Q: What surface does this antibody Fv cover on its target, a DUF4351 domain-containing protein from Alphaproteobacteria?

A: It covers a helical stretch near the N-terminus, the loop leading into it, and a neighboring turn between helices. Every structure and binding effect described here is computed rather than measured.

Q: Here is the target sequence: MHETGDNYLDPLRKAEGKAETLLRLLERRFPPVPETRRAQVQAATVEQLDAWLDAVLDAPDLDAVFEVTAH

And here is the starting Fv, numbered sequentially along each chain: VH: QVQLVESGPEMRKPGESLKISCKTSGYTFTRYVIAWVRQLPGKGLQWMGIIFPGFGIIRYHPSVQGHVTMSTDSSLTTAYLQWSSLKASDTGIYYCARFLGSGSSEPFLGSWGQGTLVTVSS VL: DIQLTQSPDSLAVSLGERATINCKSSQSLYDSYYGQNALAWYQHKSGQPPKLLFFWASTRASGVSDRFSGSGSGTDFTLTIDNLQAEDVALYYCQHGLDSNSNFGQGTKLEIK

Structure prediction before any mutation:
């Protein structure tokens, strides 16, 4: 559709999408999400974001999500 | 206030290594993308690539892919550009610049370092 | 890759007159996510870093004189400098912001006639 002038595959936009999705899921499960945790999400590598995304739906609490490491 | 302060002028011979720095202040380092831009003698501005410390993303322009390495140290709020083996054709001025907006929102170069002169000659 | 071609390569304009610099892109710079044309203009004076003039084609950066204007869409963009002053002597560049792997135009040298 919008093949010219757009780059939906840009790694920057993909990483931002992952962070936004994670923050939405955290807010739905564990409101409110503290600013320190929001900052942590915005500073995480893509690998770390993926690990937290895998954990967020099954975690018992907010802290449990962030205890998961990519390694 | 946003500042980008680059390391001083460098003189090297071909084949030598070099690491130049871009110390940032006045903003949240991990929220903004840093671009490297160079100007070779008699040429215009050339995009070299970007590094996004927050997500650990690096993209090299094809013209420098495999020739330079970009990195950061978030504890020092500093971006680096380095060569393992310089060429005479690397002689030029190297700028770091920050994206105007956080992440990908305004991918234009709003704040600039003062430039680092790199001279590579036999 | 997106290529940007500026015209002219150089121009000389009398003080107080209008300078016009064009930038043509090899493909549309319309960014559907942001609803804007991802084109910026820079001024580069000798001995100084480049200075952002416009972004999103026509949005003026902070501290840029209202004698400057940016316009255009799609593939064709224009930087206009009215009432030319001696301090406007510089190189001018366009840059696209559509992809994080970007490019500059080749530059346009502006001189006083």
């Amino acid at each position: 559709m919008h093949e010219t002038g757009d780059n939906y595959l840009d790694p920057l936009r993909k990483a931002e999408g992952k962070a936004e999705t994670l923050l939405r899921l955290l807010e739905r499960r564990f409101p409110p999400v503290p600013e320190t945790r929001r900052a942590q999400v915005q500073a995480a590598t893509v690998e770390q974001l993926d690990a937290w995304l895998d954990a967020v739906l099954d975690a018992p609490d907010l802290d449990a999500v962030f205890e998961v490491t990519a390694h | 206030q946003v500042q980008l302060v680059e390391s001083g002028p460098e003189m090297r011979k071909p084949g030598e290594s070099l690491k130049i720095s871009c110390k940032t202040s006045g903003y949240t380092f991990t929220r903004y993308v840093i671009a490297w831009v160079r100007q070779l003698p008699g040429k215009g501005l050339q995009w070299m690539g970007i590094i996004f410390p927050g997500f650990g993303i690096i993209r090299y322009h094809p013209s420098v892919q495999g020739h330079v390495t970009m990195s950061t140290d978030s504890s020092l709020t500093t971006a680096y550009l380095q060569w393992s083996s310089l060429k005479a054709s690397d002689t030029g001025i190297y700028y770091c610049a920050r994206f105007l907006g956080s992440g990908s929102s305004e991918p234009f170069l709003g704040s600039w370092g003062q430039g680092t002169l790199v001279t590579v000659s036999s | 890759d997106i290529q940007l071609t500026q015209s002219p390569d150089s121009l000389a304009v009398s003080l107080g007159e209008r300078a016009t610099i064009n930038c043509k892109s090899s493909q549309s710079l319309y960014d559907s996510y942001y609803g804007q044309n991802a084109l910026a203009w820079y001024q580069h004076k000798s001995g100084q870093p480049p200075k952002l003039l416009f972004f999103w084609a026509s949005t003026r950066a902070s501290g840029v004189s209202d004698r400057f204007s940016g316009s255009g869409s799609g593939t064709d963009f224009t930087l206009t400098i009215d009432n030319l002053q001696a301090e406007d002597v510089a190189l001018y560049y366009c840059q696209h912001g559509l992809d994080s792997n970007s490019n500059f135009g080749q530059g346009t040298k502006l001189e006083i006639k």

How do they meet?

A: Heavy V33, I50, F52 and I57 surround target L12. Heavy G54 and F55 reach the turn at target A44 to V46, while heavy S104 hydrogen-bonds to target E16. This design is the first parent sequence.

Q: What does light S32N do?

A: It is expected to make little difference, so the parent sequence stays. In CDR-L1, serine hydrogen-bonds to target D6, whereas asparagine only grazes target H2 in an altered pose. That hydrogen bond appears dispensable.

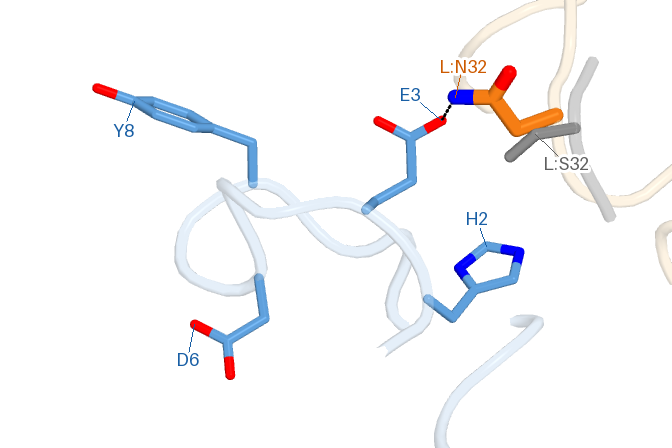
Light S32N near target H2, E3, D6 and Y8, with the old side chain gray, the new one orange and target residues blue. The close-ups each come from a single predicted structure, whose polar contacts are dashed; only those that persist from model to model count as bonds in the text.

Q: What about heavy V33L + heavy R59D + light S28F?

A: This set is expected to hurt badly and is dropped. Heavy V33 lies against target L12, heavy R59 forms a salt bridge with target D10, and light S28 brushes target T4 and G5. The variant cannot be placed reliably. Crowding at L12 or repulsion between aspartates is plausible, but no mutation is isolated.

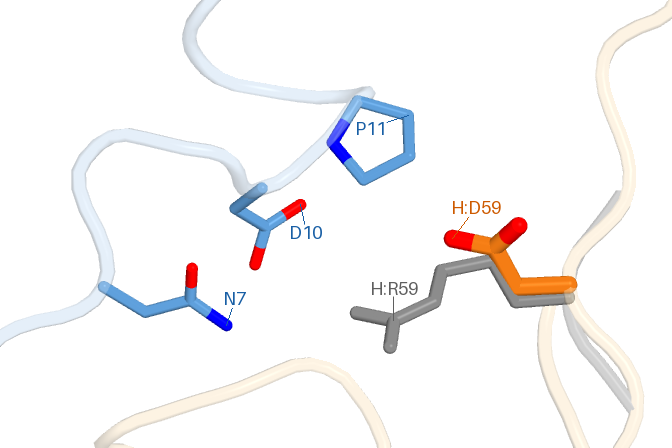
Heavy R59D laid onto the earlier pose, beside target N7, D10 and P11.

Q: And heavy G54E?

A: Glutamate is expected to hurt. This CDR-H2 glycine makes a backbone hydrogen bond with target A44, and the variant's binding position is uncertain. Glycine stays.

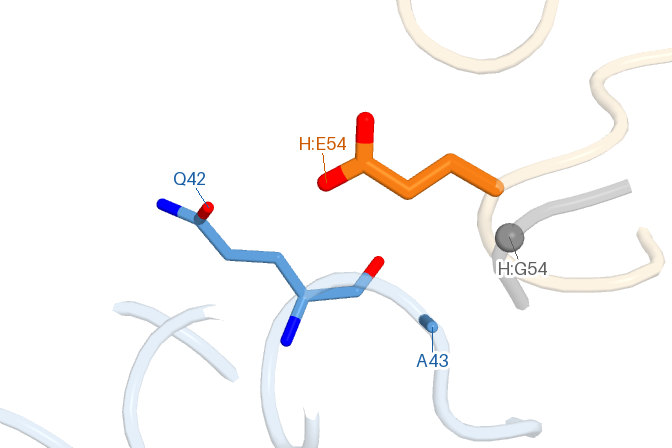
Heavy G54E with target Q42 and A43.

Q: How does heavy G54I fare?

A: It too is expected to hurt, and is discarded. No dependable pose remains to show the bond to target A44. Since charged and hydrophobic replacements both fare worse, the close backbone approach probably needs glycine's small size or flexibility.

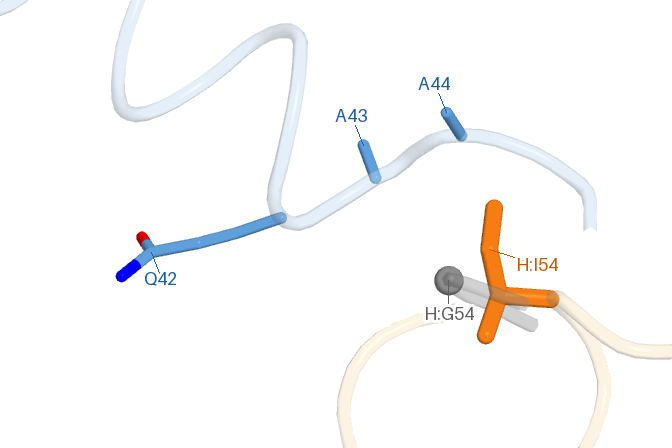
Heavy G54I with target Q42, A43 and A44.

Q: What happens with heavy R59K?

A: Predicted binding stays about level, leaving the parent sequence in place. In CDR-H2, arginine pairs with target D10 and rests against P11, while lysine keeps the charge but makes no lasting contact. The salt bridge seems to contribute little.

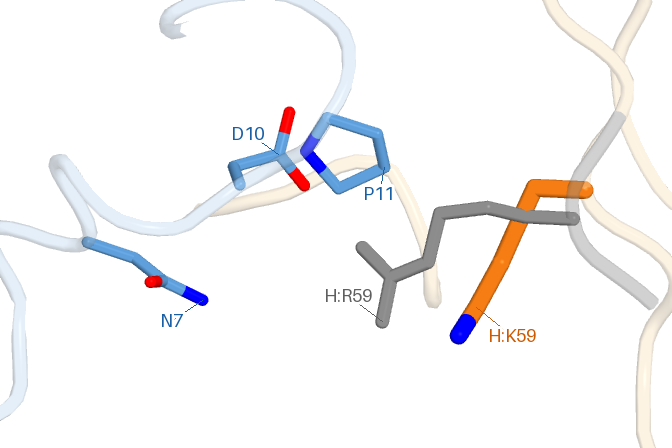
Heavy R59K near target N7, D10 and P11.

Q: What of heavy L100G + heavy S102E + light S100A?

A: Together they are expected to hurt, so none is kept. In CDR-H3, L100 has no consistent contact and S102 skims target E16. Light S100 hydrogen-bonds to target D10 and touches L12. The new arrangement is unresolved, though alanine's missing hydroxyl, a glutamate near E16 or a looser loop could each contribute.

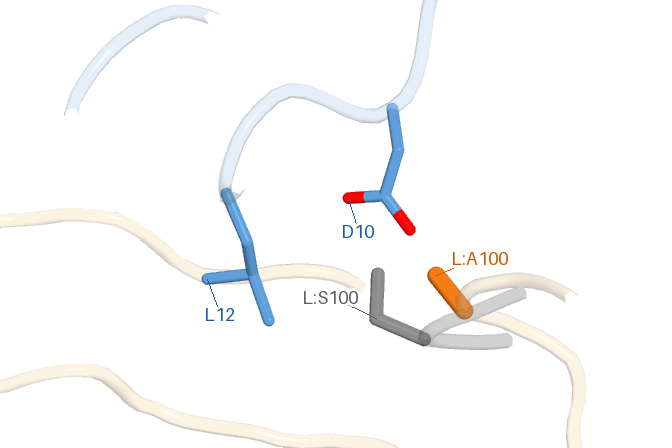
Light S100A laid onto the earlier pose, with target D10 and L12.

Q: And heavy S104L?

A: This mutation is expected to hurt severely and is left behind. The CDR-H3 serine touches target L12 and hydrogen-bonds to E16 through both backbone and side chain. Leucine yields no trustworthy pose, probably because it removes the hydroxyl and adds bulk beside a charged group.

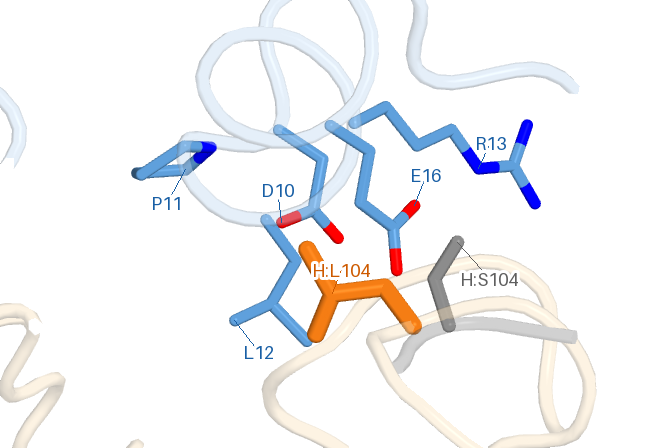
Heavy S104L laid onto the earlier pose, among target D10, P11, L12, R13 and E16.

Q: What comes of heavy R31K + heavy F55K?

A: The pair is expected to help, and the variant becomes the parent sequence. In CDR-H1, R31 leans on target Q42, but K31 has no regular partner. In CDR-H2, F55 lies against target A15, E16, A19 and L49, whereas K55 touches A43 and hydrogen-bonds to the backbone of Q42 and A43.

The binder also repositions, with heavy F99 meeting target L12 and heavy S104 bonding to target R13. Lysine's amine plausibly suits the backbone carbonyls at the end of a helix, although the trial cannot apportion credit.

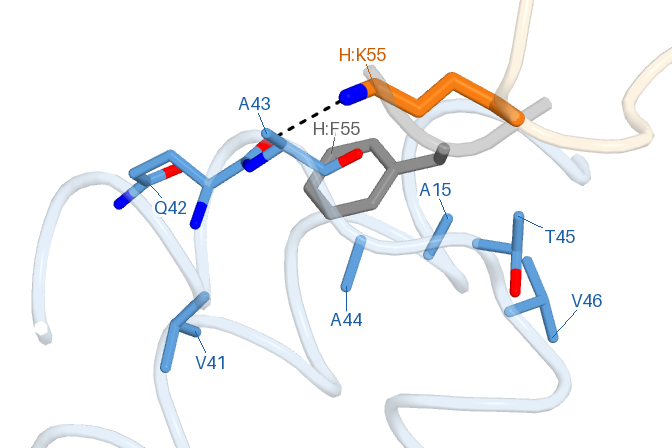
Heavy F55K with target A15 and the stretch from V41 to V46.

Q: How about heavy S102K?

A: Lysine is expected to help and is carried forward. At this stage neither residue at this CDR-H3 position holds a contact with the target. Elsewhere, heavy K55 trades its packing against target A43 for a hydrogen bond to the A44 backbone. Attraction to target glutamates is possible, but direct contacts do not explain the gain.

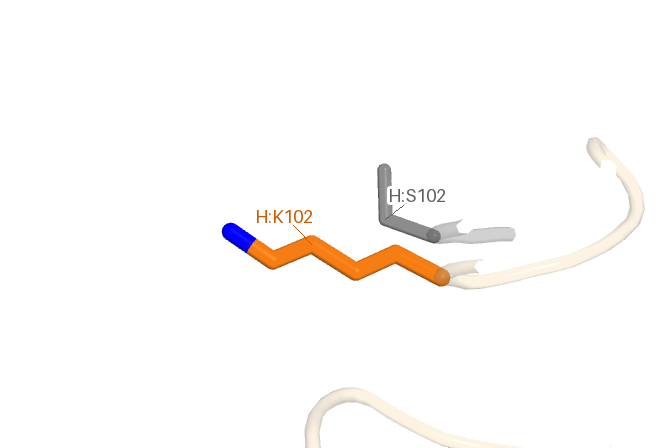
Heavy S102K, with no target residue close enough to be drawn.

Q: What does heavy G103I do?

A: It is expected to hurt greatly, so glycine remains. G103, in CDR-H3, only brushes target E16, and the isoleucine variant has no reliable placement. A branched side chain may not fit the loop as it currently sits.

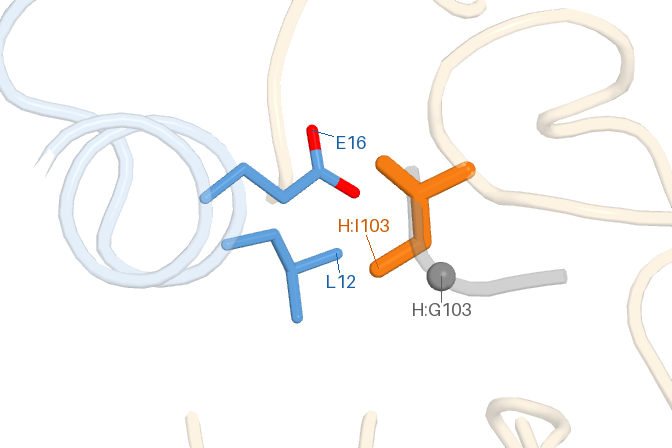
Heavy G103I laid onto the earlier pose, with target L12 and E16.

Q: And heavy G103I + light S100L?

A: Again the change is expected to hurt badly and is not adopted. Leucine removes the CDR-L3 hydroxyl that bonds to target D10, and the modelled complex is too uncertain to read. Since G103I alone is so costly, this says little about leucine.

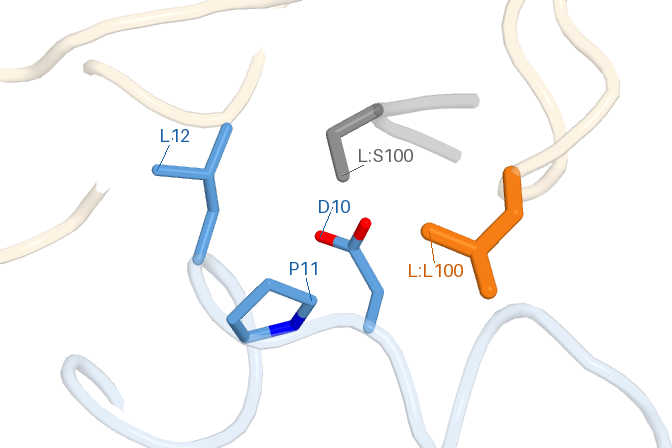
Light S100L laid onto the earlier pose, near target D10, P11 and L12.

Q: What about heavy G103I + light G35K + light T59I?

A: This combination is expected to hurt heavily, and the parent sequence stands. Light G35 in CDR-L1 and light T59 in CDR-L2 have no persistent target contacts, and no clear pose emerges after mutation. Their replacements apparently do not offset heavy I103.

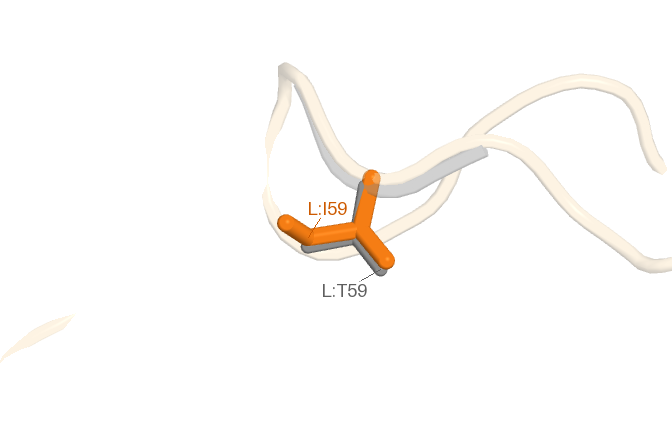
Light T59I laid onto the earlier pose, with no target residue close enough to be drawn.

Q: And heavy G103I + light G35K + light G97T?

A: These are expected to help, and all enter the parent sequence. In a rearranged pose, heavy I103 nestles among target L9, L12, R13 and E16, with a backbone hydrogen bond to E16. Light K35 stays out of contact, while light T97 in CDR-L3 grazes target N7, Y8 and L9, where glycine had no stable partner.

Heavy W47, a framework residue, now meets target Y8, and heavy T30 engages target Q42 and A43. Heavy F99 and S104 leave target L12, and heavy K55 loses a backbone bond to target V46. Comparison with the previous trial suggests that light T97 permits a pose with room for isoleucine, though it is never tested alone and light T59I is also absent.

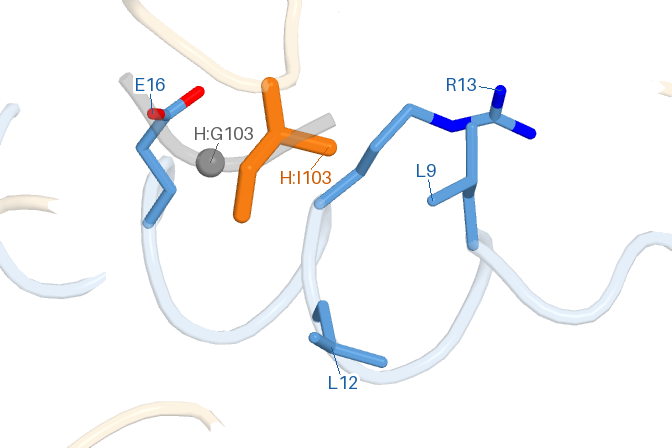
Heavy G103I with target L9, L12, R13 and E16, the old binder laid onto the new pose.

Q: What follows from heavy F99L + heavy E106A + light S100L?

A: The group is expected to help and gives the new parent sequence. In CDR-H3, L99 gives up phenylalanine's contact with target L9, and position 106 stays off the target. Light S100 by now only skims target D6 and Y8, while leucine presses against Y8. Light T97 gains a backbone hydrogen bond to Y8, and light Y34 loses touch with target R13.

With serine's bonds to D10 already gone, a hydrophobic neighbor for the tyrosine ring makes sense, but the gain belongs to the group.

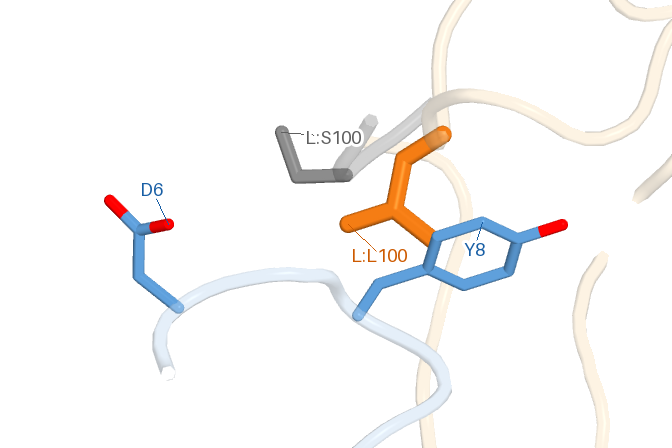
Light S100L with target D6 and Y8.

Q: How does heavy T30W + heavy I50F + heavy F52K fare?

A: It is expected to hurt sharply and is rejected. Heavy T30 bonds to the target Q42 backbone and touches A43, heavy I50 contacts target Y8 and L12, and heavy F52 covers target L12, A15 and E16. The variant lacks a credible pose. Larger rings may crowd the interface, or lysine may bury a charge beside L12, but the causes cannot be separated.

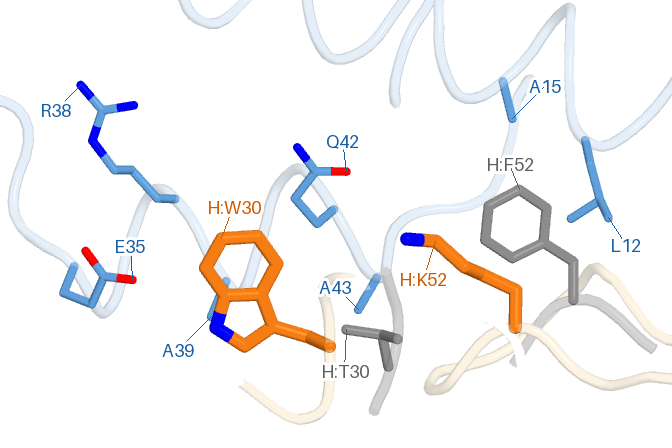
Heavy T30W + heavy F52K near target L12, A15, R38, Q42 and A43.

Q: Which design is best overall?

A: The current parent sequence, which is predicted to bind far better than the start and has a confidently modelled interface. It carries heavy R31K + F55K + F99L + S102K + G103I + E106A and light G35K + G97T + S100L.

Its sequence is: VH: QVQLVESGPEMRKPGESLKISCKTSGYTFTKYVIAWVRQLPGKGLQWMGIIFPGKGIIRYHPSVQGHVTMSTDSSLTTAYLQWSSLKASDTGIYYCARLLGKISSAPFLGSWGQGTLVTVSS VL: DIQLTQSPDSLAVSLGERATINCKSSQSLYDSYYKQNALAWYQHKSGQPPKLLFFWASTRASGVSDRFSGSGSGTDFTLTIDNLQAEDVALYYCQHTLDLNSNFGQGTKLEIK

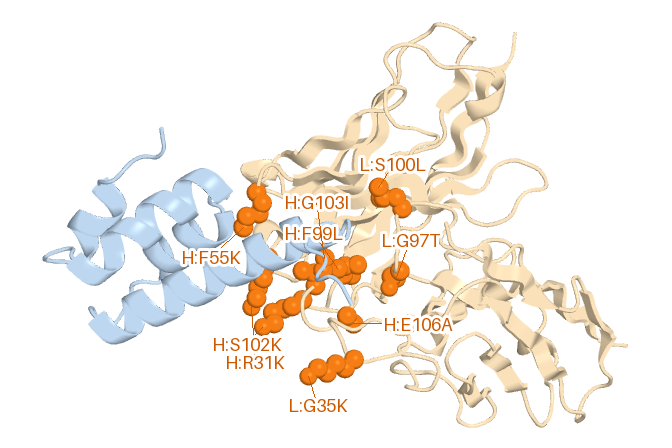
The final complex, with the target pale blue, the binder pale orange and side chains differing from the start as orange spheres.

Q: What does this target want from a binder?

A: The predictions favor hydrophobic cover for target L12 from heavy V33, I50, F52 and I57, extended toward target L9 by heavy I103. Target Y8 suits nonpolar neighbors, here heavy W47, heavy I50 and light L100, plus a backbone bond from light T97.

Target E16 favors a small hydrogen-bonding partner at heavy 104, and target E20 a positive charge, supplied by heavy K102 in the final model. At the turn from target Q42 to T45, the preference is for glycine at heavy 54 and backbone-bonding side chains such as heavy T30 and K55.

The predictions disfavor bulk at heavy 54 or 104 and, less specifically, sets of mutations that enlarge or charge the residues around target L12. Isoleucine at heavy 103 is favored only alongside suitable light-chain changes, here G35K + G97T.